# Substitution by substitution: a nanobody against a PilT domain protein

The target was a PilT domain protein from Bacillota.

Target sequence: MTIADFLKVYKKIGFDTNIFIAVFAQEPIGARVLPIIDAVGNKETHEIWTSVLAFSECSVRPYREANWNALDQVKLMFQMPNLTAYHIDEEIAEEAAKLRAAYNVKMPDALIAATAIVKGADVLLTNDYELSAIREISVVRLDELCQ

Starting nanobody, numbered sequentially along its chain: QVQLVESGGGLVQAGGSLRLSCAASGRTSEIKIVGWFRQAPGKEREIVGAILWKTDATYYADSVRGRVTISRDYAQNTVYLQMNSLKPEDTAVYYCAAAKEYDLLLLQDAGAYDYWGQGTQVTVSS

Here is the predicted structure of the unmutated complex.
Amino acid sequence: MTIADFLKVYKKIGFDTNIFIAVFAQEPIGARVLPIIDAVGNKETHEIWTSVLAFSECSVRPYREANWNALDQVKLMFQMPNLTAYHIDEEIAEEAAKLRAAYNVKMPDALIAATAIVKGADVLLTNDYELSAIREISVVRLDELCQ
Amino acid sequence: QVQLVESGGGLVQAGGSLRLSCAASGRTSEIKIVGWFRQAPGKEREIVGAILWKTDATYYADSVRGRVTISRDYAQNTVYLQMNSLKPEDTAVYYCAAAKEYDLLLLQDAGAYDYWGQGTQVTVSS
């Protein structure tokens, strides 16, 4: 699937933490995320839906290293137009428990996936192979997207 | 087209405060980011900080962090740079700039900004 085809099919895109990390750490695979971010922030034709847990996970290394410029970049990403970082409520927490019970995914991953499911995202974008087992939402791995 | 006009520069003693204004006019709906830059004599232009036009999220360079605040007046389409605890090394021409595209990795790159003001001089005496 090309990135262009992905953007034609999916409009409300769930982001797992490792998608954000690929961009911030400037991993080679993170280049595949930049057109998606452009569609969300600049073209405003798409949305990113994620969890406040992703913000927390992205912020750990900046705090650990006292890298305040990197922390500001994380904060700016999570304030980008058409990006929503949802709080975890009881409905999301219950869905995460069901996902962990069914698929044995780690609780942070389950909460991020549950957020996308409960809020009705079109797809969960992840770099984690183990999340591909989730059937309650379409799951696309970043390594499955070509340019 | 976006026009940017800075004001509020001047002479101030070390330890003092100054508020710069950047008034935006024209097609301001094109703006995604407003950045403040400065250029000291004999130095390259450097980022001071930036603000997202729609959400007011801010970024600050380490050299000024904790001493400056960027804020916005929506009614006047104006961005402010409040500078406190000024030091002689803050002496520079200060520019506001606006970007039409959102690119977090290029916030500090002057080349990412499409519109520039004329600059306002800030001089901090010891």

All structures and binding outcomes here were computed rather than measured.

## Step 1: Ala57Met

Ala57, in the binder's CDR2, rested against target Leu76 and Gln79. Ala57Met pushed predicted binding sharply downward. The variant could not be placed reliably on the target, so its contacts were unknown, but methionine may have been too long for the space. The starting sequence remained the working design.

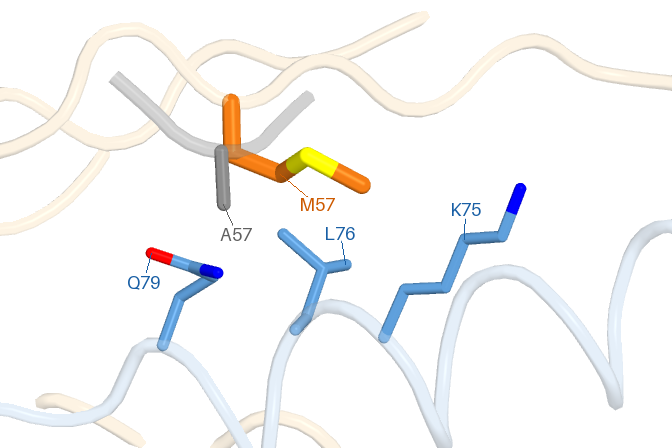
Ala57Met is shown with the old side chain in gray, the new one in orange, and target Lys75, Leu76 and Gln79 in blue. Dashes in these pictures mark polar contacts in a single prediction; a bond that most other predictions lack is treated as absent in the text.

## Step 2: Glu101Arg + Leu104Phe

In CDR3, Glu101 touched target Asn42, while Leu104 lay against target Leu76 and Met77 and hydrogen-bonded through its backbone to Gln73. The pair greatly strengthened predicted binding and entered the working design.

Both residues kept those contacts. Arg101 added a salt bridge to target Asp38, and Phe104 reached target Met80. Binder Tyr59 also met target Gln73, while binder Lys32 lost its salt bridge to target Glu44. Complementary charge and fuller hydrophobic packing probably helped, though neither substitution was tested alone.

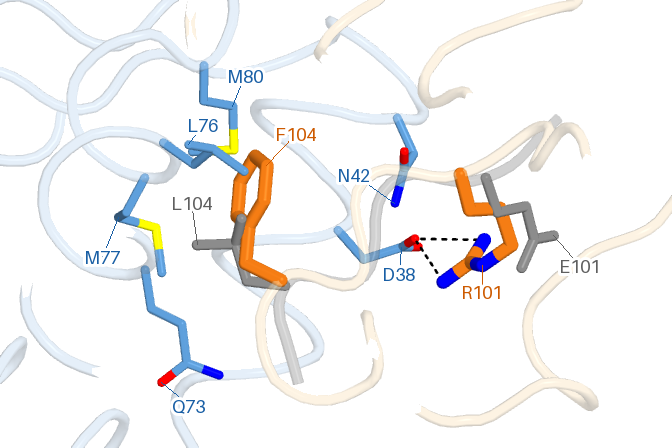
Glu101Arg + Leu104Phe is shown with target Asp38, Asn42, Gln73, Leu76, Met77 and Met80.

## Step 3: Thr55Trp + Arg101His

Thr55 in CDR2 hydrogen-bonded to target Gln79, and Arg101 engaged target Asp38 and Asn42. Relative to the working design, these substitutions were predicted to strongly disfavor complex formation.

Trp55 only grazed Gln79. His101, shorter than arginine and usually neutral, kept Asn42 but lost the salt bridge. Either loss could have mattered, and the return of binder Lys32's bridge to target Glu44 did not compensate.

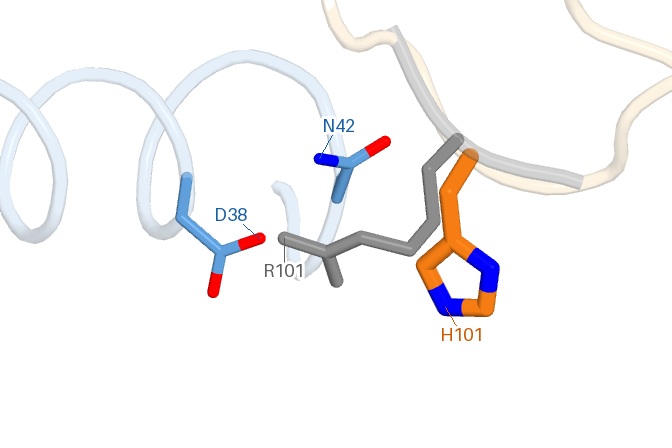
Arg101His is shown with target Asp38 and Asn42.

## Step 4: Thr58Met + Phe104Tyr

The binder was altered at Thr58 in CDR2, which skimmed target Asp72 and Leu76, and at Phe104, which covered target Leu76, Met77 and Met80. Its modelled grip was thereby greatly loosened.

Met58 stayed peripheral. Tyr104 retained only Met77 and lost the backbone hydrogen bond to target Gln73. A hydroxyl may have been costly to bury on this nonpolar patch, although Met58 could have shared the blame.

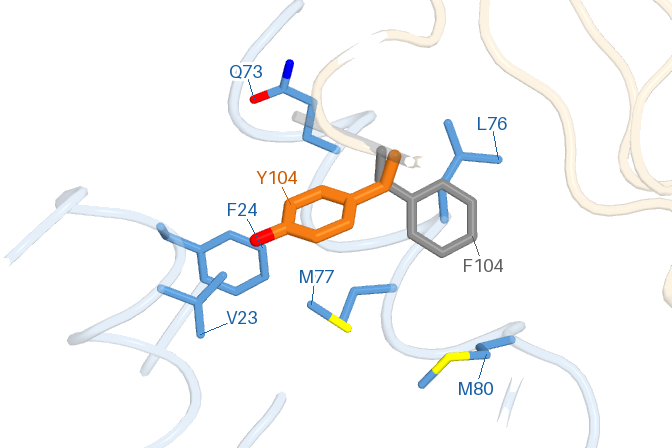
Phe104Tyr is shown with target Val23, Phe24, Gln73, Leu76, Met77 and Met80.

## Step 5: Thr58Leu + Asp103Gly

Thr58 lay at the fringe of target Asp72 and Leu76, and Asp103 in CDR3 brushed target Asn42. When both were replaced, predicted binding went down steeply.

Leu58 remained marginal, Gly103 had no lasting target contact, and binder Tyr59 left target Gln73. These small changes hardly explained the drop. Glycine might have made CDR3 too flexible.

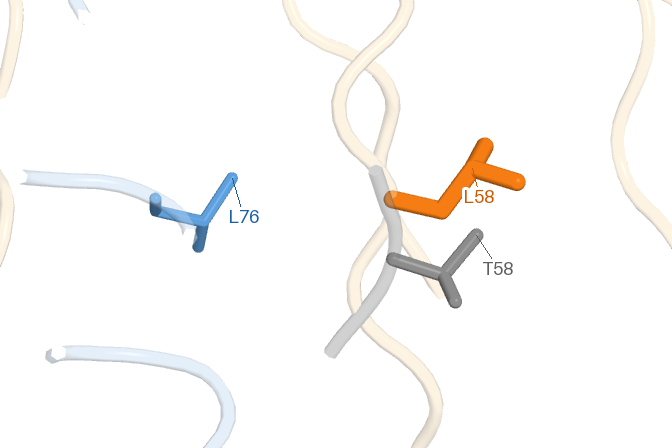
Thr58Leu is shown with target Leu76.

## Step 6: Asp56Gly

Asp56 in CDR2 had no consistent partner on the target. Asp56Gly moved predicted binding essentially nowhere and was not kept. Glycine found no partner either, although binder Tyr59 gained a hydrogen bond to target Asn69. The aspartate side chain probably contributed little to the interface.

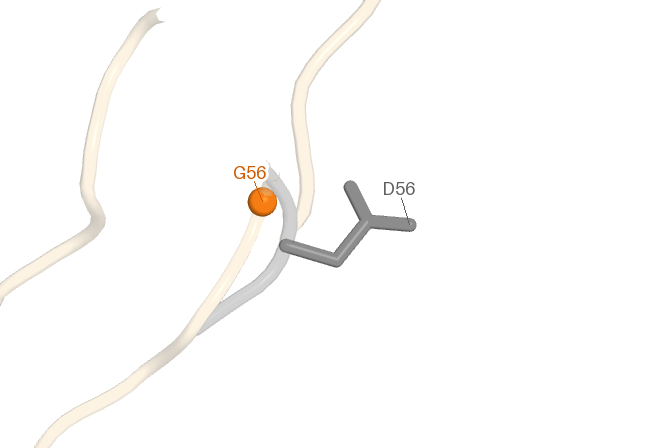
Asp56Gly is shown with no target residue near enough to draw.

## Step 7: Ala57His

In the working design, Ala57 sat against target Leu76. Ala57His weakened predicted binding.

Histidine touched and hydrogen-bonded to target Gln79 but left Leu76. Contacts shifted in CDR3 too: Tyr102 gained hydrogen bonds to the target backbone, while Phe104 lost its bond to target Gln73. The new polar contacts apparently did not repay the loss of alanine's close fit.

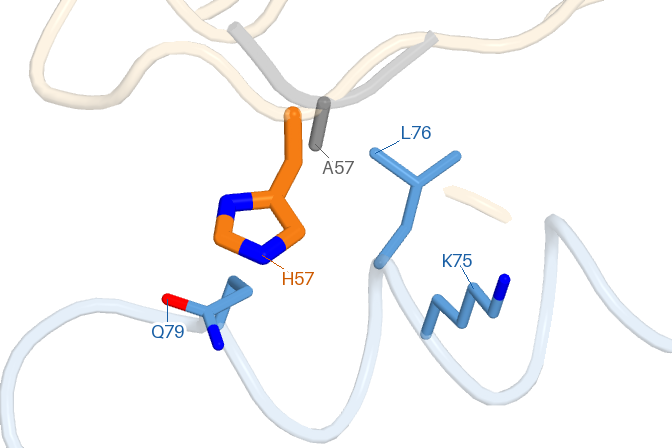
Ala57His is shown with target Lys75, Leu76 and Gln79.

## Step 8: Arg101Lys + Tyr102Glu

Arg101 paired with target Asp38. Its neighbor Tyr102 leaned on target Gly41 and Pro81, with a backbone hydrogen bond to Asn42. In the prediction, the two substitutions seemed to heavily disfavor complex formation.

No trustworthy arrangement of the complex emerged. Lysine preserved the positive charge, but its shorter reach, the missing aromatic ring or the added acid could each have hurt.

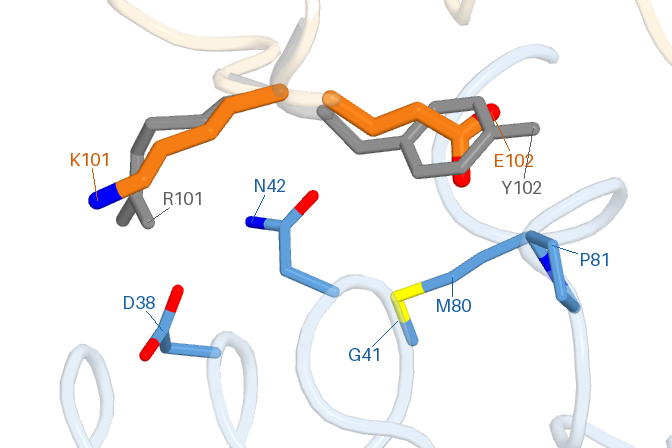
Arg101Lys + Tyr102Glu is shown with target Asp38, Gly41, Asn42, Met80 and Pro81.

## Step 9: Lys100Arg

The binder was changed at Lys100, a CDR3 residue in glancing contact with target Asn42. Its computed grip stayed about as it was, and lysine was retained. Arginine made the same faint contact, suggesting that either positive side chain served at this edge.

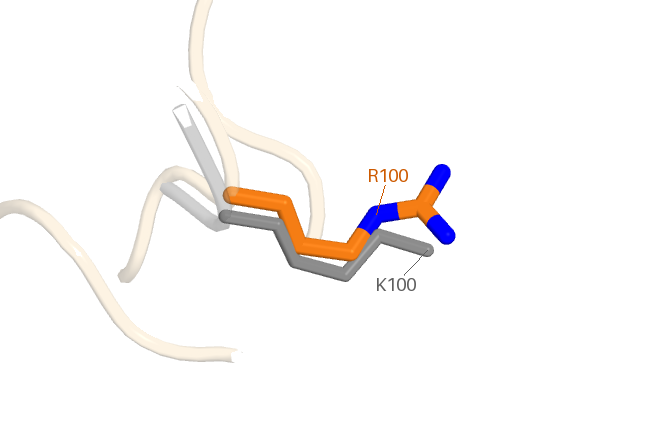
Lys100Arg is shown with no target residue in drawing range.

## Step 10: Leu107Val

Leu107 in CDR3 pressed on target Leu76. With Leu107Val, predicted binding went up, and valine joined the working design.

Val107 still reached Leu76. In CDR2, Lys54 and Thr55 gained contact with target Pro81, and Thr55 bonded to the backbone of target Gln79, though framework Arg65 lost a hydrogen bond to target Asn69. The shorter side chain may have let the neighboring loop settle more snugly.

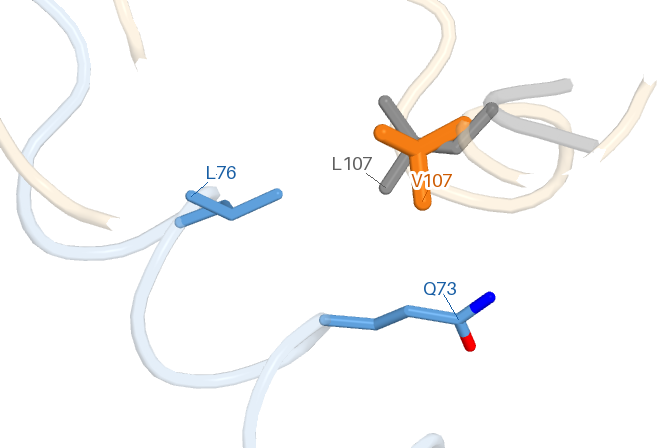
Leu107Val is shown with target Gln73 and Leu76.

## Step 11: Arg101Tyr + Phe104Met

Arg101 held its salt bridge to target Asp38, and Phe104 spanned target Leu76, Met77 and Met80. Replacing both drove predicted binding far downward.

Tyr101 touched target Asp38 and Asn42 but offered no charge. Met104 contacted target Phe24 and Leu76, leaving both target methionines. Undoing the charge pair, the aromatic packing or both was the likely cause.

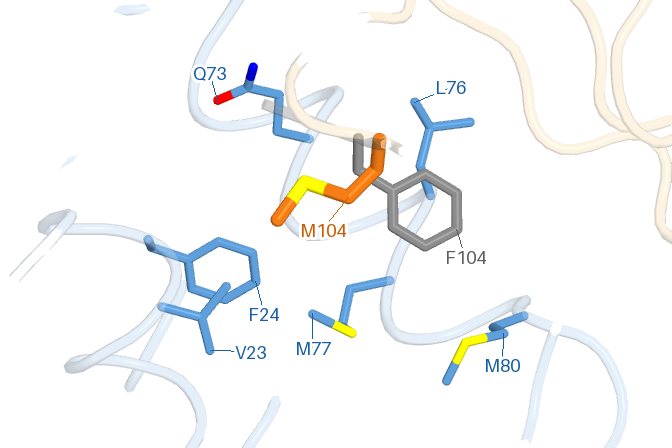
Phe104Met is shown with target Val23, Phe24, Gln73, Leu76, Met77 and Met80.

## Step 12: Thr55Ala

Thr55 touched target Gln79 and Pro81 and hydrogen-bonded to the Gln79 backbone. Thr55Ala strengthened predicted binding and was carried forward.

Ala55 kept only the packing against Gln79, but the backbone of binder Ala57 now hydrogen-bonded to that residue. A smaller side chain perhaps allowed CDR2 to sit better, making threonine's own bond dispensable.

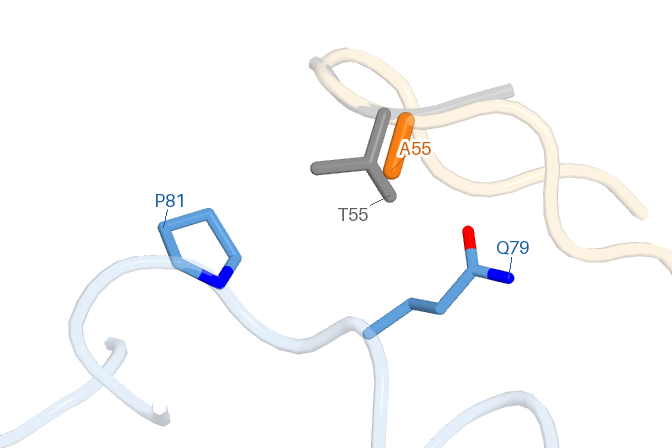
Thr55Ala is shown with target Gln79 and Pro81.

## Step 13: Leu52Phe

Leu52 in CDR2 nestled against target Leu76 and Gln79. Compared with the working design, Leu52Phe was predicted to disfavor complex formation.

Phe52 kept both partners, but binder Ala57 lost its bond to Gln79, Tyr102 left target Gly41, and Phe104 traded target Met80 for Phe24. The larger ring probably nudged both loops out of position.

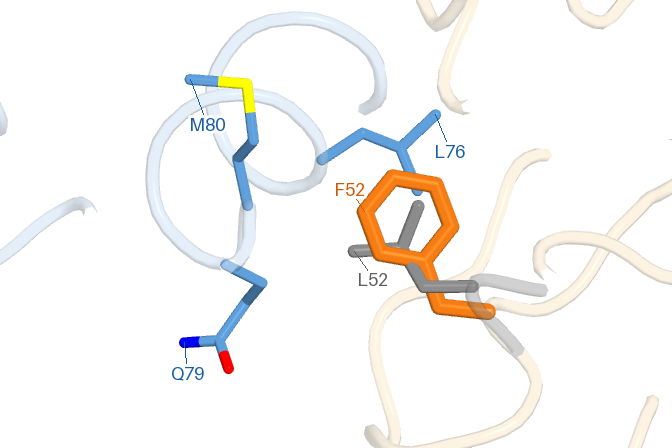
Leu52Phe is shown with target Leu76, Gln79 and Met80.

## Step 14: Leu52Glu + Asp56Gln

This step altered Leu52, seated on target Leu76 and Gln79, and Asp56, which now just reached Gln79. The binder's modelled grip became much looser.

Glu52 made only faint contact with target Leu76 and Pro81, and Gln56 had no stable partner. Since position 56 had tolerated glycine, placing a charge beside hydrophobic Leu76 was the likelier problem, though it was not isolated.

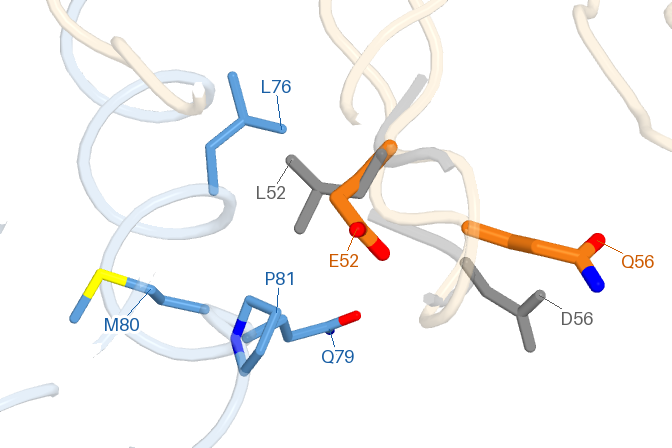
Leu52Glu + Asp56Gln is shown with target Leu76, Gln79, Met80 and Pro81.

## Step 15: Val107Phe

Val107 contacted target Leu76. When phenylalanine took its place, predicted binding fell a long way.

Phe107 touched target Gln73 as well as Leu76, but binder Tyr59 lost Gln73, Ala57 lost its bond to target Gln79, and Tyr102 left target Gly41. The ring appeared to win its extra contact by crowding the rest of the interface.

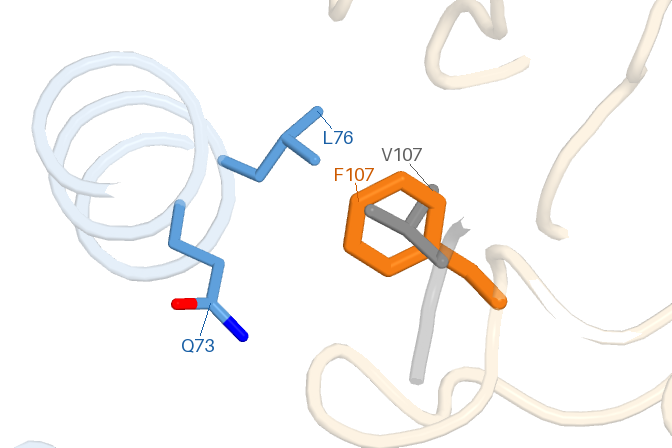
Val107Phe is shown with target Gln73 and Leu76.

## Step 16: Ala57Lys

Ala57 now lay against target Leu76 and Gln79, with its backbone bonded to the latter. Ala57Lys pushed computed binding downward.

Lys57 still touched Gln79 but gave up both Leu76 and the hydrogen bond. Three chemically different replacements had now fared worse than alanine, pointing to size as the probable constraint.

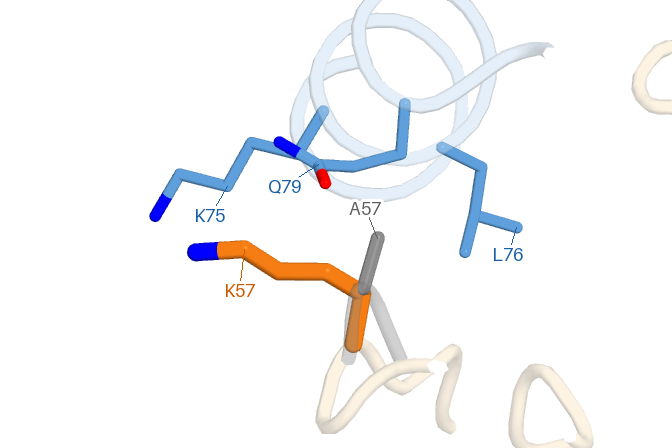
Ala57Lys is shown with target Lys75, Leu76 and Gln79.

## Step 17: Tyr102Lys + Phe104Tyr

Tyr102 lay across target Gly41, Met80 and Pro81, and Phe104 across target Leu76, Met77 and Met80. The pair severely weakened predicted binding.

Lys102 gained a hydrogen bond to the Gly41 backbone but lost Met80, and binder Ala57 lost its bond to target Gln79. Tyr104 kept phenylalanine's partners this time. Removing a ring at 102 or burying a hydroxyl at 104 could have been responsible.

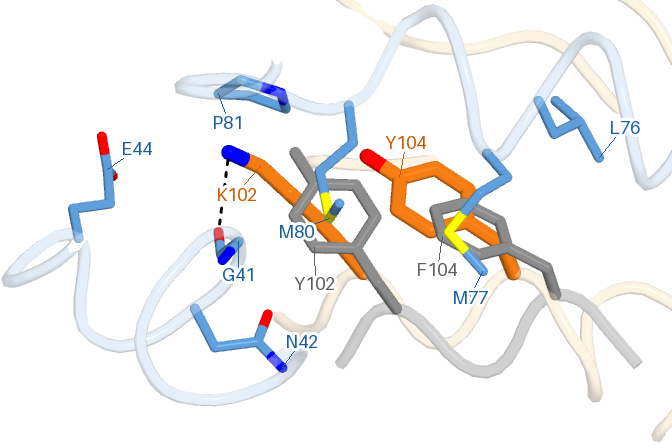
Tyr102Lys + Phe104Tyr is shown with target Gly41, Asn42, Glu44, Leu76, Met77, Met80 and Pro81.

## Step 18: Val107Leu

This substitution restored the original leucine where Val107 met target Leu76. Relative to the working design, it was predicted to disfavor complex formation, so valine stayed.

Leu107 kept Leu76, which binder Tyr59 now also touched, but binder Gln108 lost its hydrogen bond to target Gln73. Together with steps 10 and 15, this suggested that added bulk here disturbed nearby contacts.

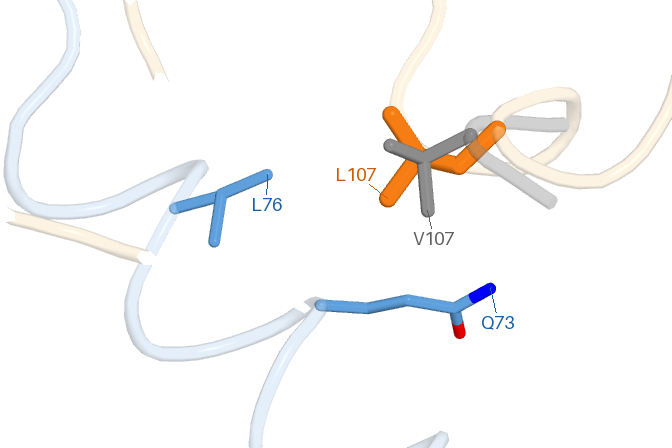
Val107Leu is shown with target Gln73 and Leu76.

## The final design and what the predictions favor

The best design came from step 12 and carried Thr55Ala + Glu101Arg + Leu104Phe + Leu107Val. It was predicted to bind far better than the starting nanobody, with a confidently modelled interface.

Final sequence: QVQLVESGGGLVQAGGSLRLSCAASGRTSEIKIVGWFRQAPGKEREIVGAILWKADATYYADSVRGRVTISRDYAQNTVYLQMNSLKPEDTAVYYCAAAKRYDFLLVQDAGAYDYWGQGTQVTVSS

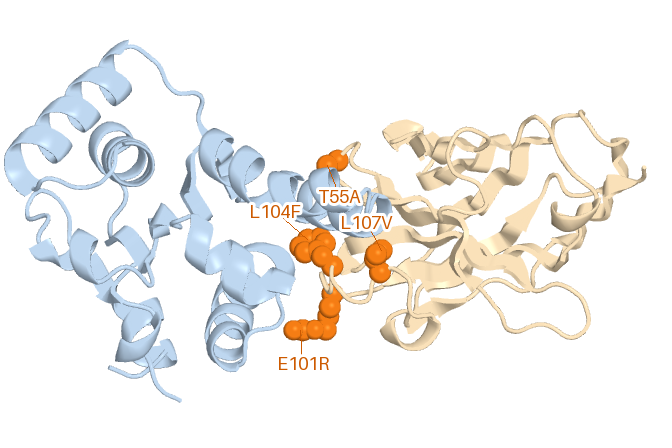
The final complex is shown with the target in pale blue, the binder in pale orange, and side chains that differ from the start as orange spheres.

The predictions favor a binder that fits nonpolar side chains closely around target Leu76, Met77 and Met80. Phenylalanine suits binder position 104, where it spans all three. Its neighbors do best with less bulk: leucine at 52, valine at 107, and alanines at 55 and 57 beside target Gln79.

Around that core, they favor Arg101 opposite target Asp38 and an aromatic Tyr102 over target Gly41, Met80 and Pro81, although positions 101, 102 and 104 were only ever changed in double substitutions. Binder Tyr59, Tyr60, Arg65 and Gln108, never varied, complete the modelled interface along target Trp68, Asn69, Asp72 and Gln73.

The predictions argue against enlarging binder positions 52, 55, 57 or 107, bringing charge or a hydroxyl onto the hydrophobic patch, and giving up the salt bridge to target Asp38. On this surface, they favor a compact side chain that preserves its neighbors' contacts over a larger one that adds its own.